# Fitting a minibinder to a glutaredoxin-like protein

The target is a glutaredoxin-like protein from Euteleostomi, and the surface covered here consists mostly of loops and helices, with hydrophobic side chains set among charged ones. A 94-residue minibinder meets it with its second and third helices.

Target sequence: PTLFSKDPCPLCDEAKEQLEPLRHRFVLQQVDISLPQNAVWRQRYALDIPVFHLNGRFVMKHRVDLQLLDSLLRDEQGTGGQEDN

Starting binder: GVRAIRAYFREIRRILRKNYPGDELIQQAVDKLGEYERDPGKLREDLKIVDYILTVLKELMAESAVNAPRARRRVRRLIRRVKREIRRIRRAAQ

Here is the predicted structure of the unmutated complex.
Amino acid sequence: PTLFSKDPCPLCDEAKEQLEPLRHRFVLQQVDISLPQNAVWRQRYALDIPVFHLNGRFVMKHRVDLQLLDSLLRDEQGTGGQEDN
Amino acid sequence: GVRAIRAYFREIRRILRKNYPGDELIQQAVDKLGEYERDPGKLREDLKIVDYILTVLKELMAESAVNAPRARRRVRRLIRRVKREIRRIRRAAQ
């Protein structure tokens, strides 16, 4: 998953904390939208961060939905489905 | 409380529509404030998100090429008043 964020961003800090229960199941890639090379992402998401993508697709913004993320990670990891309900 | 915040949003939106009509990100912020203005229940639930939007709005005005110093000062004052109201509401909920 990719987290679009910046510093300072208290909402982004909270989102990272909310991800902790599932943090062991993925590597979190972070994109700092305040950096000049990420200006396209800033134009798109300046008012929406934190924004999460999985496999290049938008999943959620502002608040973390752990149930949704858990479901999507299970779908991606289909061969390793030891963590079902 | 929330009624005061909605009144401030109306004025912020009026000033920004008049003075920054061509600034796409500022107008997106105006639209988001309008959504909260029309939905006080969601506004009360999303005070942290609103606070972030207002912080971004200040940044966008500072970066804008628009020469509207009086509008900028007035909107910054209104933003400060909204953030004060947000703090009051959040303290009362604790």

All structures and effects described here come from computation, not from laboratory measurement. Each design makes replacements in the template, meaning the best binder so far, and is compared with it.

## 1. E45->Y

What does tyrosine do in place of binder E45, which forms a backbone hydrogen bond with target R63?

Predicted affinity rises, and this design becomes the template. Y45 keeps the bond and also lies against R63. The ring probably helps by giving the long arginine side chain a broad surface to rest on.

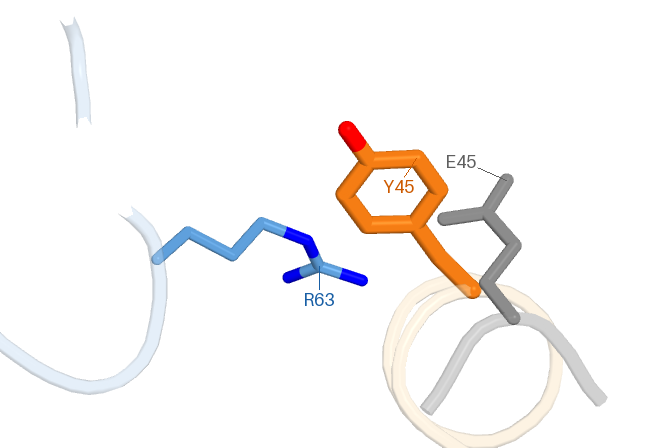
E45->Y beside target R63, with the old side chain in gray, the new one in orange and the target in blue. These views use one predicted model apiece and draw its polar contacts as dashes; the text goes by what most predictions agree on, which may be fewer bonds.

## 2. Q28->K + Y52->Q

Binder Q28 only grazes target Q43 and L47, while binder Y52 rests against target C9, L11 and I49. What follows when they become lysine and glutamine?

The pair raises predicted affinity, and both replacements join the template. K28 settles against target L47. Q52 still touches target L11 and hydrogen bonds to the backbone of target I49. Either new contact could account for the gain.

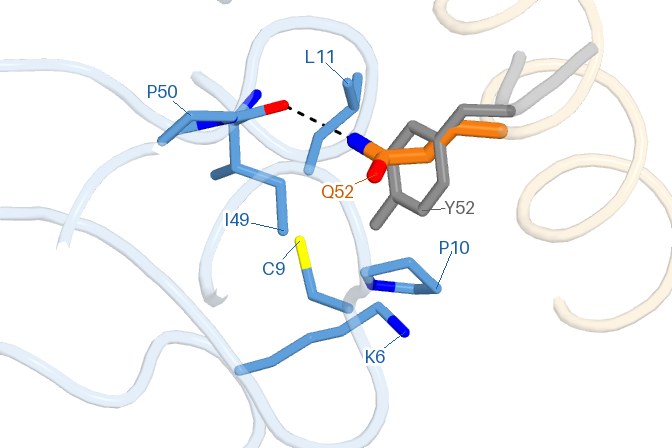
Y52->Q among target K6, C9, P10, L11, I49 and P50.

## 3. Y45->I + I49->T

How do isoleucine and threonine fare where binder Y45 holds target R63 and binder I49 leans on target H62?

Predicted affinity falls. I45 has no lasting contact with the target, and binder D46 loses its salt bridge to R63, although T49 still meets H62. A looser hold on the arginine is a likely cause, but the added polarity at position 49 may contribute.

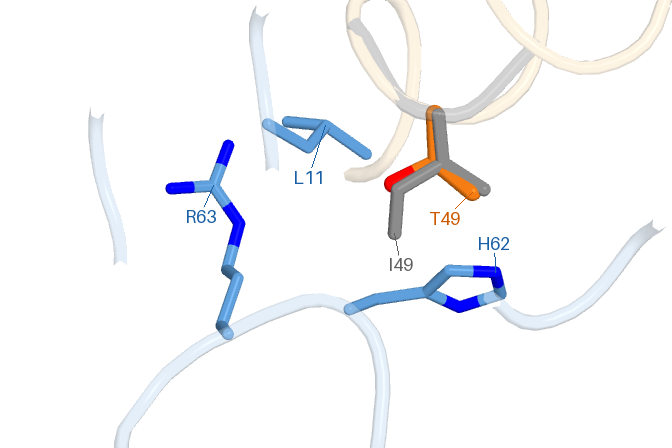
I49->T with target L11, H62 and R63.

## 4. Q52->N

Binder Q52 touches target L11 and bonds to the backbone of target I49. What if its amide sits on a shorter side chain?

The result is a fall in predicted affinity. N52 merely brushes target C9 and I49, and the hydrogen bond is gone. Since the amide is the same, reach appears to be what matters.

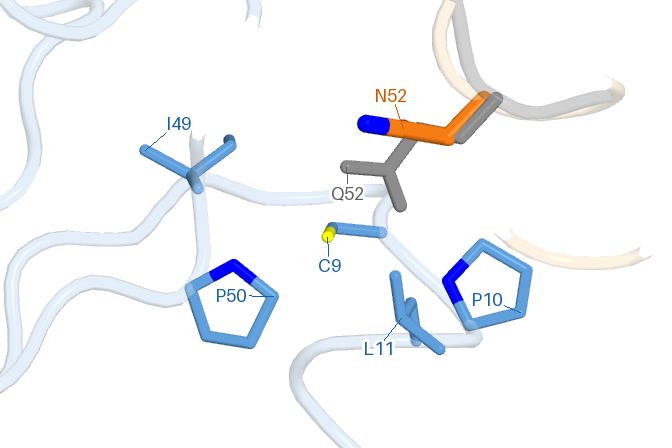
Q52->N near target C9, P10, L11, I49 and P50.

## 5. E24->Q + L25->V

On the binder's second helix, E24 hydrogen bonds to target Q43, and L25 contacts target Q43 and A46. What comes of removing the charge from one and shortening the other?

Predicted affinity holds about level, and the template stays. Q24 hardly reaches Q43, while V25 keeps Q43 but leaves A46. Binder Q52 gains a bond to the backbone of target L11, so the losses may be either minor or offset.

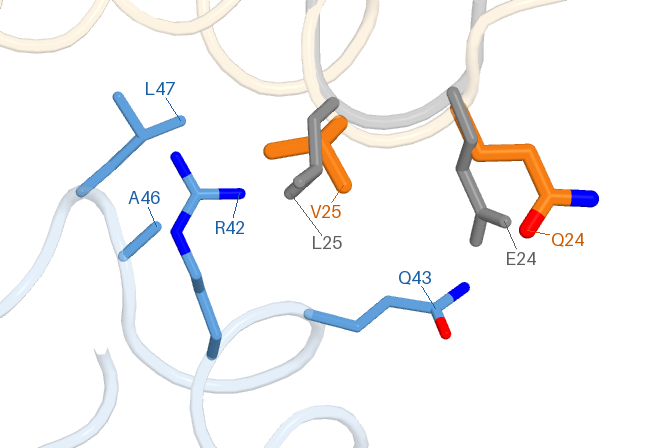
E24->Q + L25->V facing target R42, Q43, A46 and L47.

## 6. K32->I + I49->L

Binder K32 lies against target L47 and forms a salt bridge with target D48, close to the like charge of target K61. What happens if it becomes isoleucine while binder I49, which touches target H62, becomes leucine?

Together they lower predicted affinity. I32 keeps only L47, and L49 meets target L11 as well as H62, while binder Y45 loses its hold on target R63. These losses at D48 and R63 may outweigh any relief from charge repulsion, though neither replacement can be singled out.

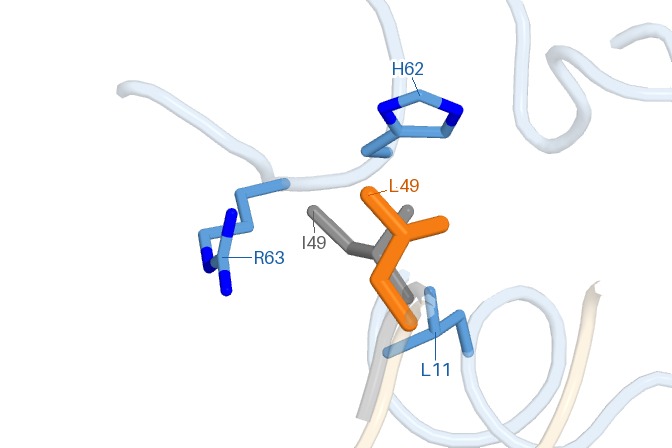
I49->L alongside target L11, H62 and R63.

## 7. Y45->R + Q52->R

What is the effect of arginine at both binder Y45, the partner of target R63, and binder Q52, which engages target L11 and I49?

Predicted affinity falls sharply. R45 retains the backbone bond but no longer lies along R63, and R52 touches target I49 without bonding to its backbone. Both lost interactions plausibly matter, as may the added positive charge near target R63 and K6.

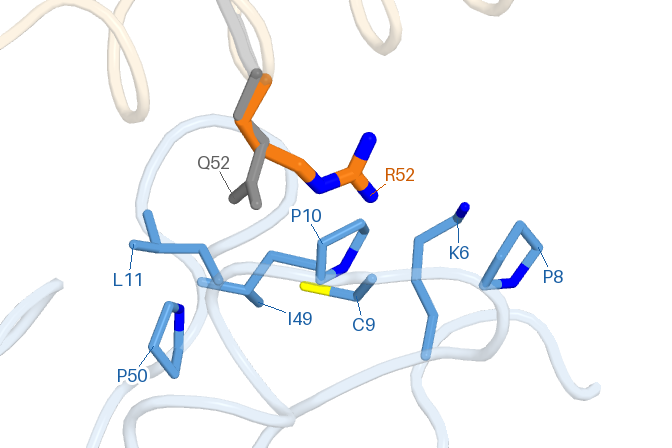
Q52->R amid target K6, P8, C9, P10, L11, I49 and P50.

## 8. L25->V

Binder L25 rests on target Q43 and A46. What does valine do here on its own?

There is little change in predicted affinity, and leucine stays. V25 touches only Q43, and binder E24 loses its hydrogen bond to that residue. As in design 5, these contacts seem to contribute little.

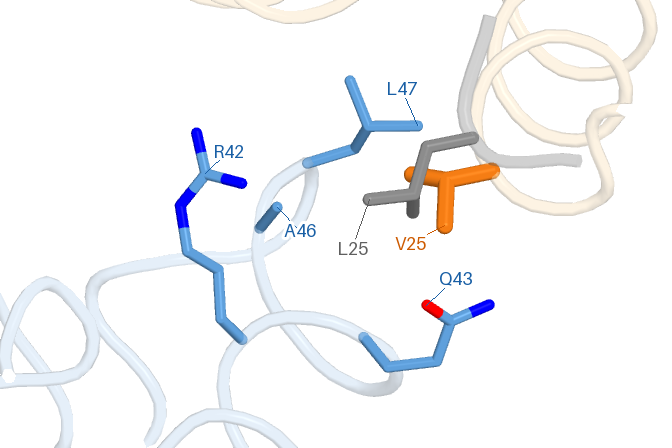
L25->V opposite target R42, Q43, A46 and L47.

## 9. D46->Y

Binder D46 forms a salt bridge with target R63. How does an aromatic ring compare?

This design has lower predicted affinity. Y46 lies against R63, but the salt bridge disappears and binder Y45 no longer rests on the arginine. The new ring seems to take over its neighbor's contact at the cost of a charge pair.

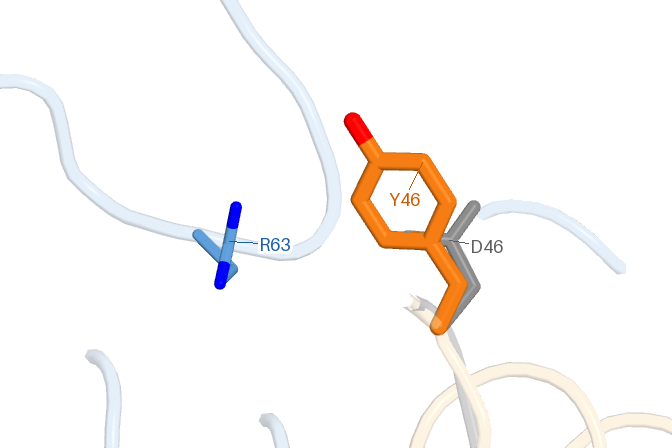
D46->Y next to target R63.

## 10. I49->F

What if binder I49, seated against target H62, becomes the larger phenylalanine?

A steep fall in predicted affinity follows. F49 reaches target L11 and R63 as well as H62, and binder K48 also gains contact with L11. The contacts alone do not explain the loss, though the ring may be too bulky to fit comfortably.

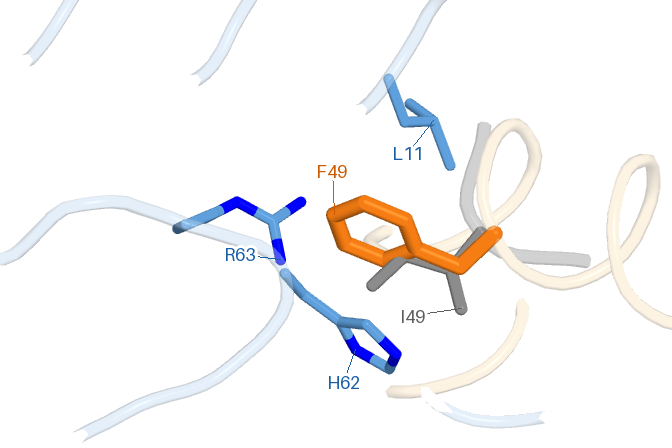
I49->F with target L11, H62 and R63.

## 11. I49->V

And what if binder I49 faces target H62 as the smaller valine?

Predicted affinity is essentially unchanged, so the template keeps isoleucine. V49 preserves the H62 contact, although binder V56 loses touch with target A46. A compact, branched hydrophobic side chain appears to be enough here.

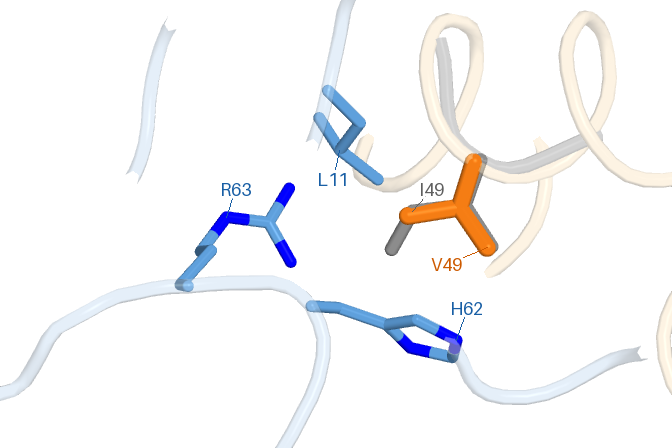
I49->V near target L11, H62 and R63.

## 12. A29->S

Binder A29 sits against target L47. What does adding a hydroxyl group do?

It leaves predicted affinity about where it was and is not carried forward. S29 makes the same contact with L47, which suggests that either small side chain fits.

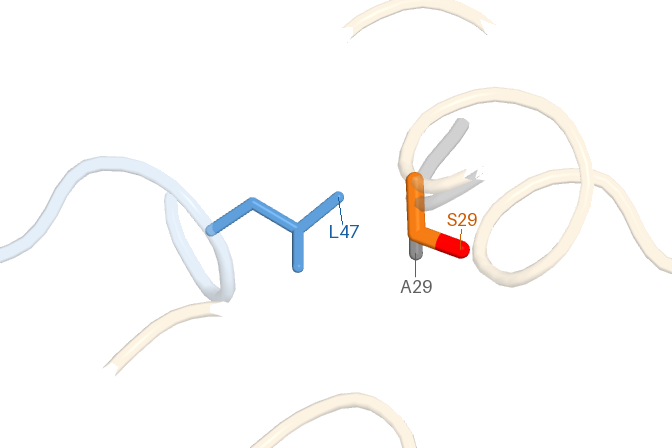
A29->S beside target L47.

## 13. K28->D + L60->G

Binder K28 lies along target L47, whereas binder L60 only skims target R42. How do aspartate and glycine perform in their places?

Predicted affinity drops a long way. D28 scarcely reaches L47, G60 has no stable contact, and binder L25 shifts from target Q43 to L47. Aspartate lacks lysine's long hydrocarbon stem, and glycine tends to destabilize helices, so either could be responsible.

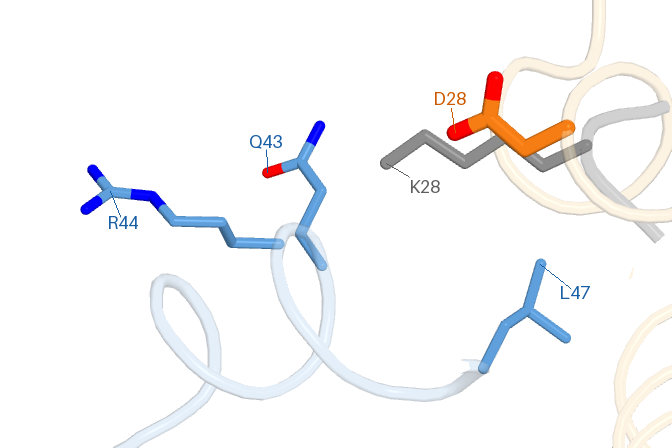
K28->D facing target Q43, R44 and L47.

## 14. E24->D + I49->L

What results from shortening binder E24, which bonds to target Q43, while moving the branch point of binder I49, which touches target H62?

The fall in predicted affinity is large. D24 barely meets Q43, L49 adds contact with target L11, and binder Y45 loses its backbone bond to target R63. That bond also vanishes in design 6, which casts suspicion on the shared leucine without isolating its effect.

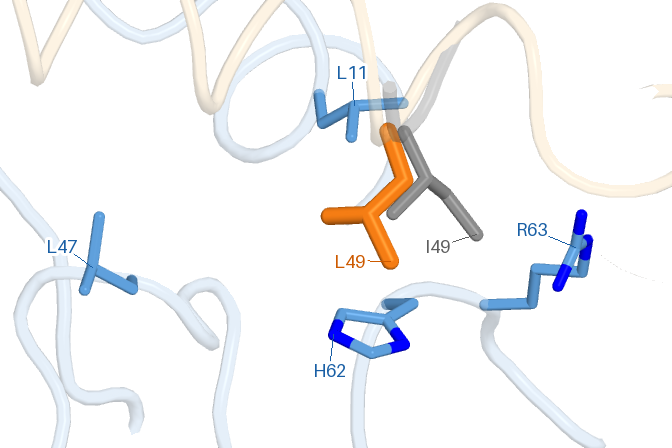
I49->L among target L11, L47, H62 and R63.

## 15. Y45->E + V56->A

Binder Y45 rests on target R63, and binder V56 covers target A46 and L47. What happens with the original glutamate at the first position and alanine at the second?

Predicted affinity falls. E45 keeps only the backbone bond, and A56 makes faint contact with A46 and L47. Design 1 suggests that losing the ring is costly in itself, so alanine's share is uncertain.

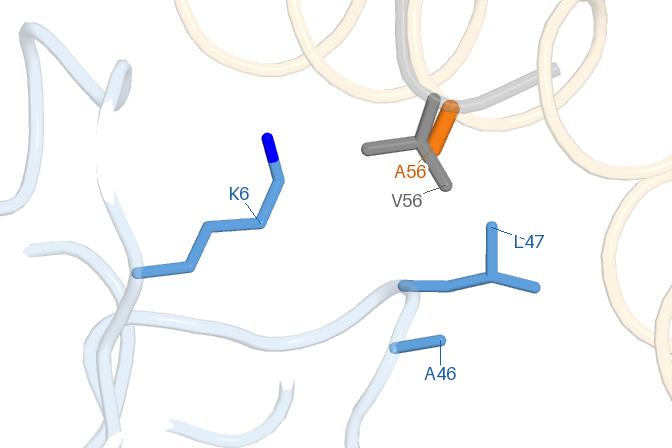
V56->A with target K6, A46 and L47.

## 16. L25->Q

How does polar glutamine behave where binder L25 touches target Q43 and A46?

Predicted affinity hardly moves, and the template is kept. Q25 lies against Q43 and hydrogen bonds to its backbone but gives up A46, while binder L60 gains contact with target L47. As with valine, the position appears tolerant.

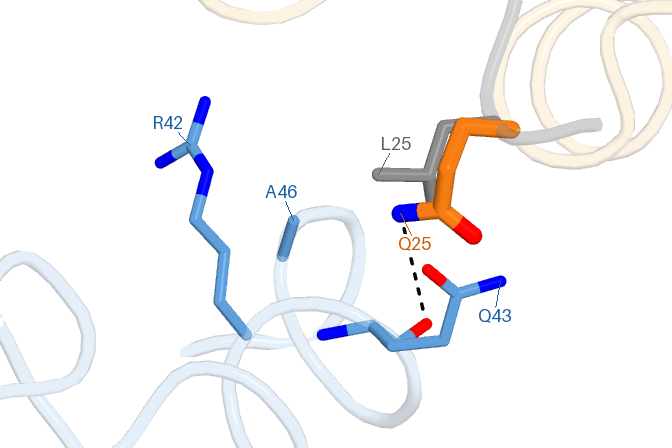
L25->Q near target R42, Q43 and A46.

## 17. D46->N + V56->I

Binder D46 pairs with target R63, and binder V56 contacts target A46 and L47. What do a neutral amide and a larger branched side chain bring?

They bring no appreciable change in predicted affinity, and neither is adopted. N46 hydrogen bonds to R63, I56 keeps L47, and binder Q52 gains a bond to the backbone of target L11. The new hydrogen bonds may compensate for the missing salt bridge.

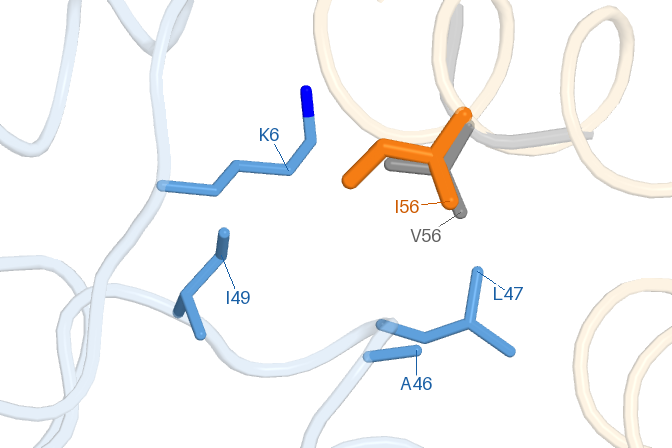
V56->I alongside target K6, A46, L47 and I49.

## What does this target want from a binder?

The best overall is design 2, which carries Q28->K + E45->Y + Y52->Q. Its predicted affinity is far above that of the starting binder, and its interface is modelled with confidence.

Final binder: GVRAIRAYFREIRRILRKNYPGDELIQKAVDKLGEYERDPGKLRYDLKIVDQILTVLKELMAESAVNAPRARRRVRRLIRRVKREIRRIRRAAQ

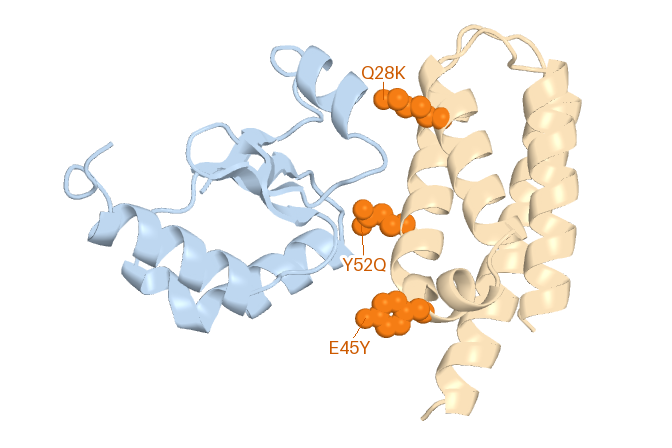
The whole final complex, with the target in pale blue, the binder in pale orange and the side chains that differ from the start as orange spheres.

Around target H62 and R63, the predictions favor tyrosine at binder position 45, a polar partner for the arginine such as aspartate at 46, and isoleucine or valine at 49. At binder position 52 they favor glutamine, which is long enough to bond to the target backbone.

Target L47 is covered by binder K28, A29, K32 and V56, a mix of long hydrocarbon stems and compact side chains. Further salt bridges join binder K32, K48, E59 and E63 to target D48, E14, K6 and R42, respectively, though none of these is tested alone. Binder position 25 accepts valine or glutamine, and 29 accepts serine.

The predictions argue against phenylalanine at binder position 49, tyrosine at 46 and asparagine at 52. Less certainly, because they come paired with other replacements, they also disfavor leucine at 49, arginine at 45 and 52, aspartate at 28 and glycine at 60. Overall, they favor side chains of suitable length and shape over those that simply touch more of the target.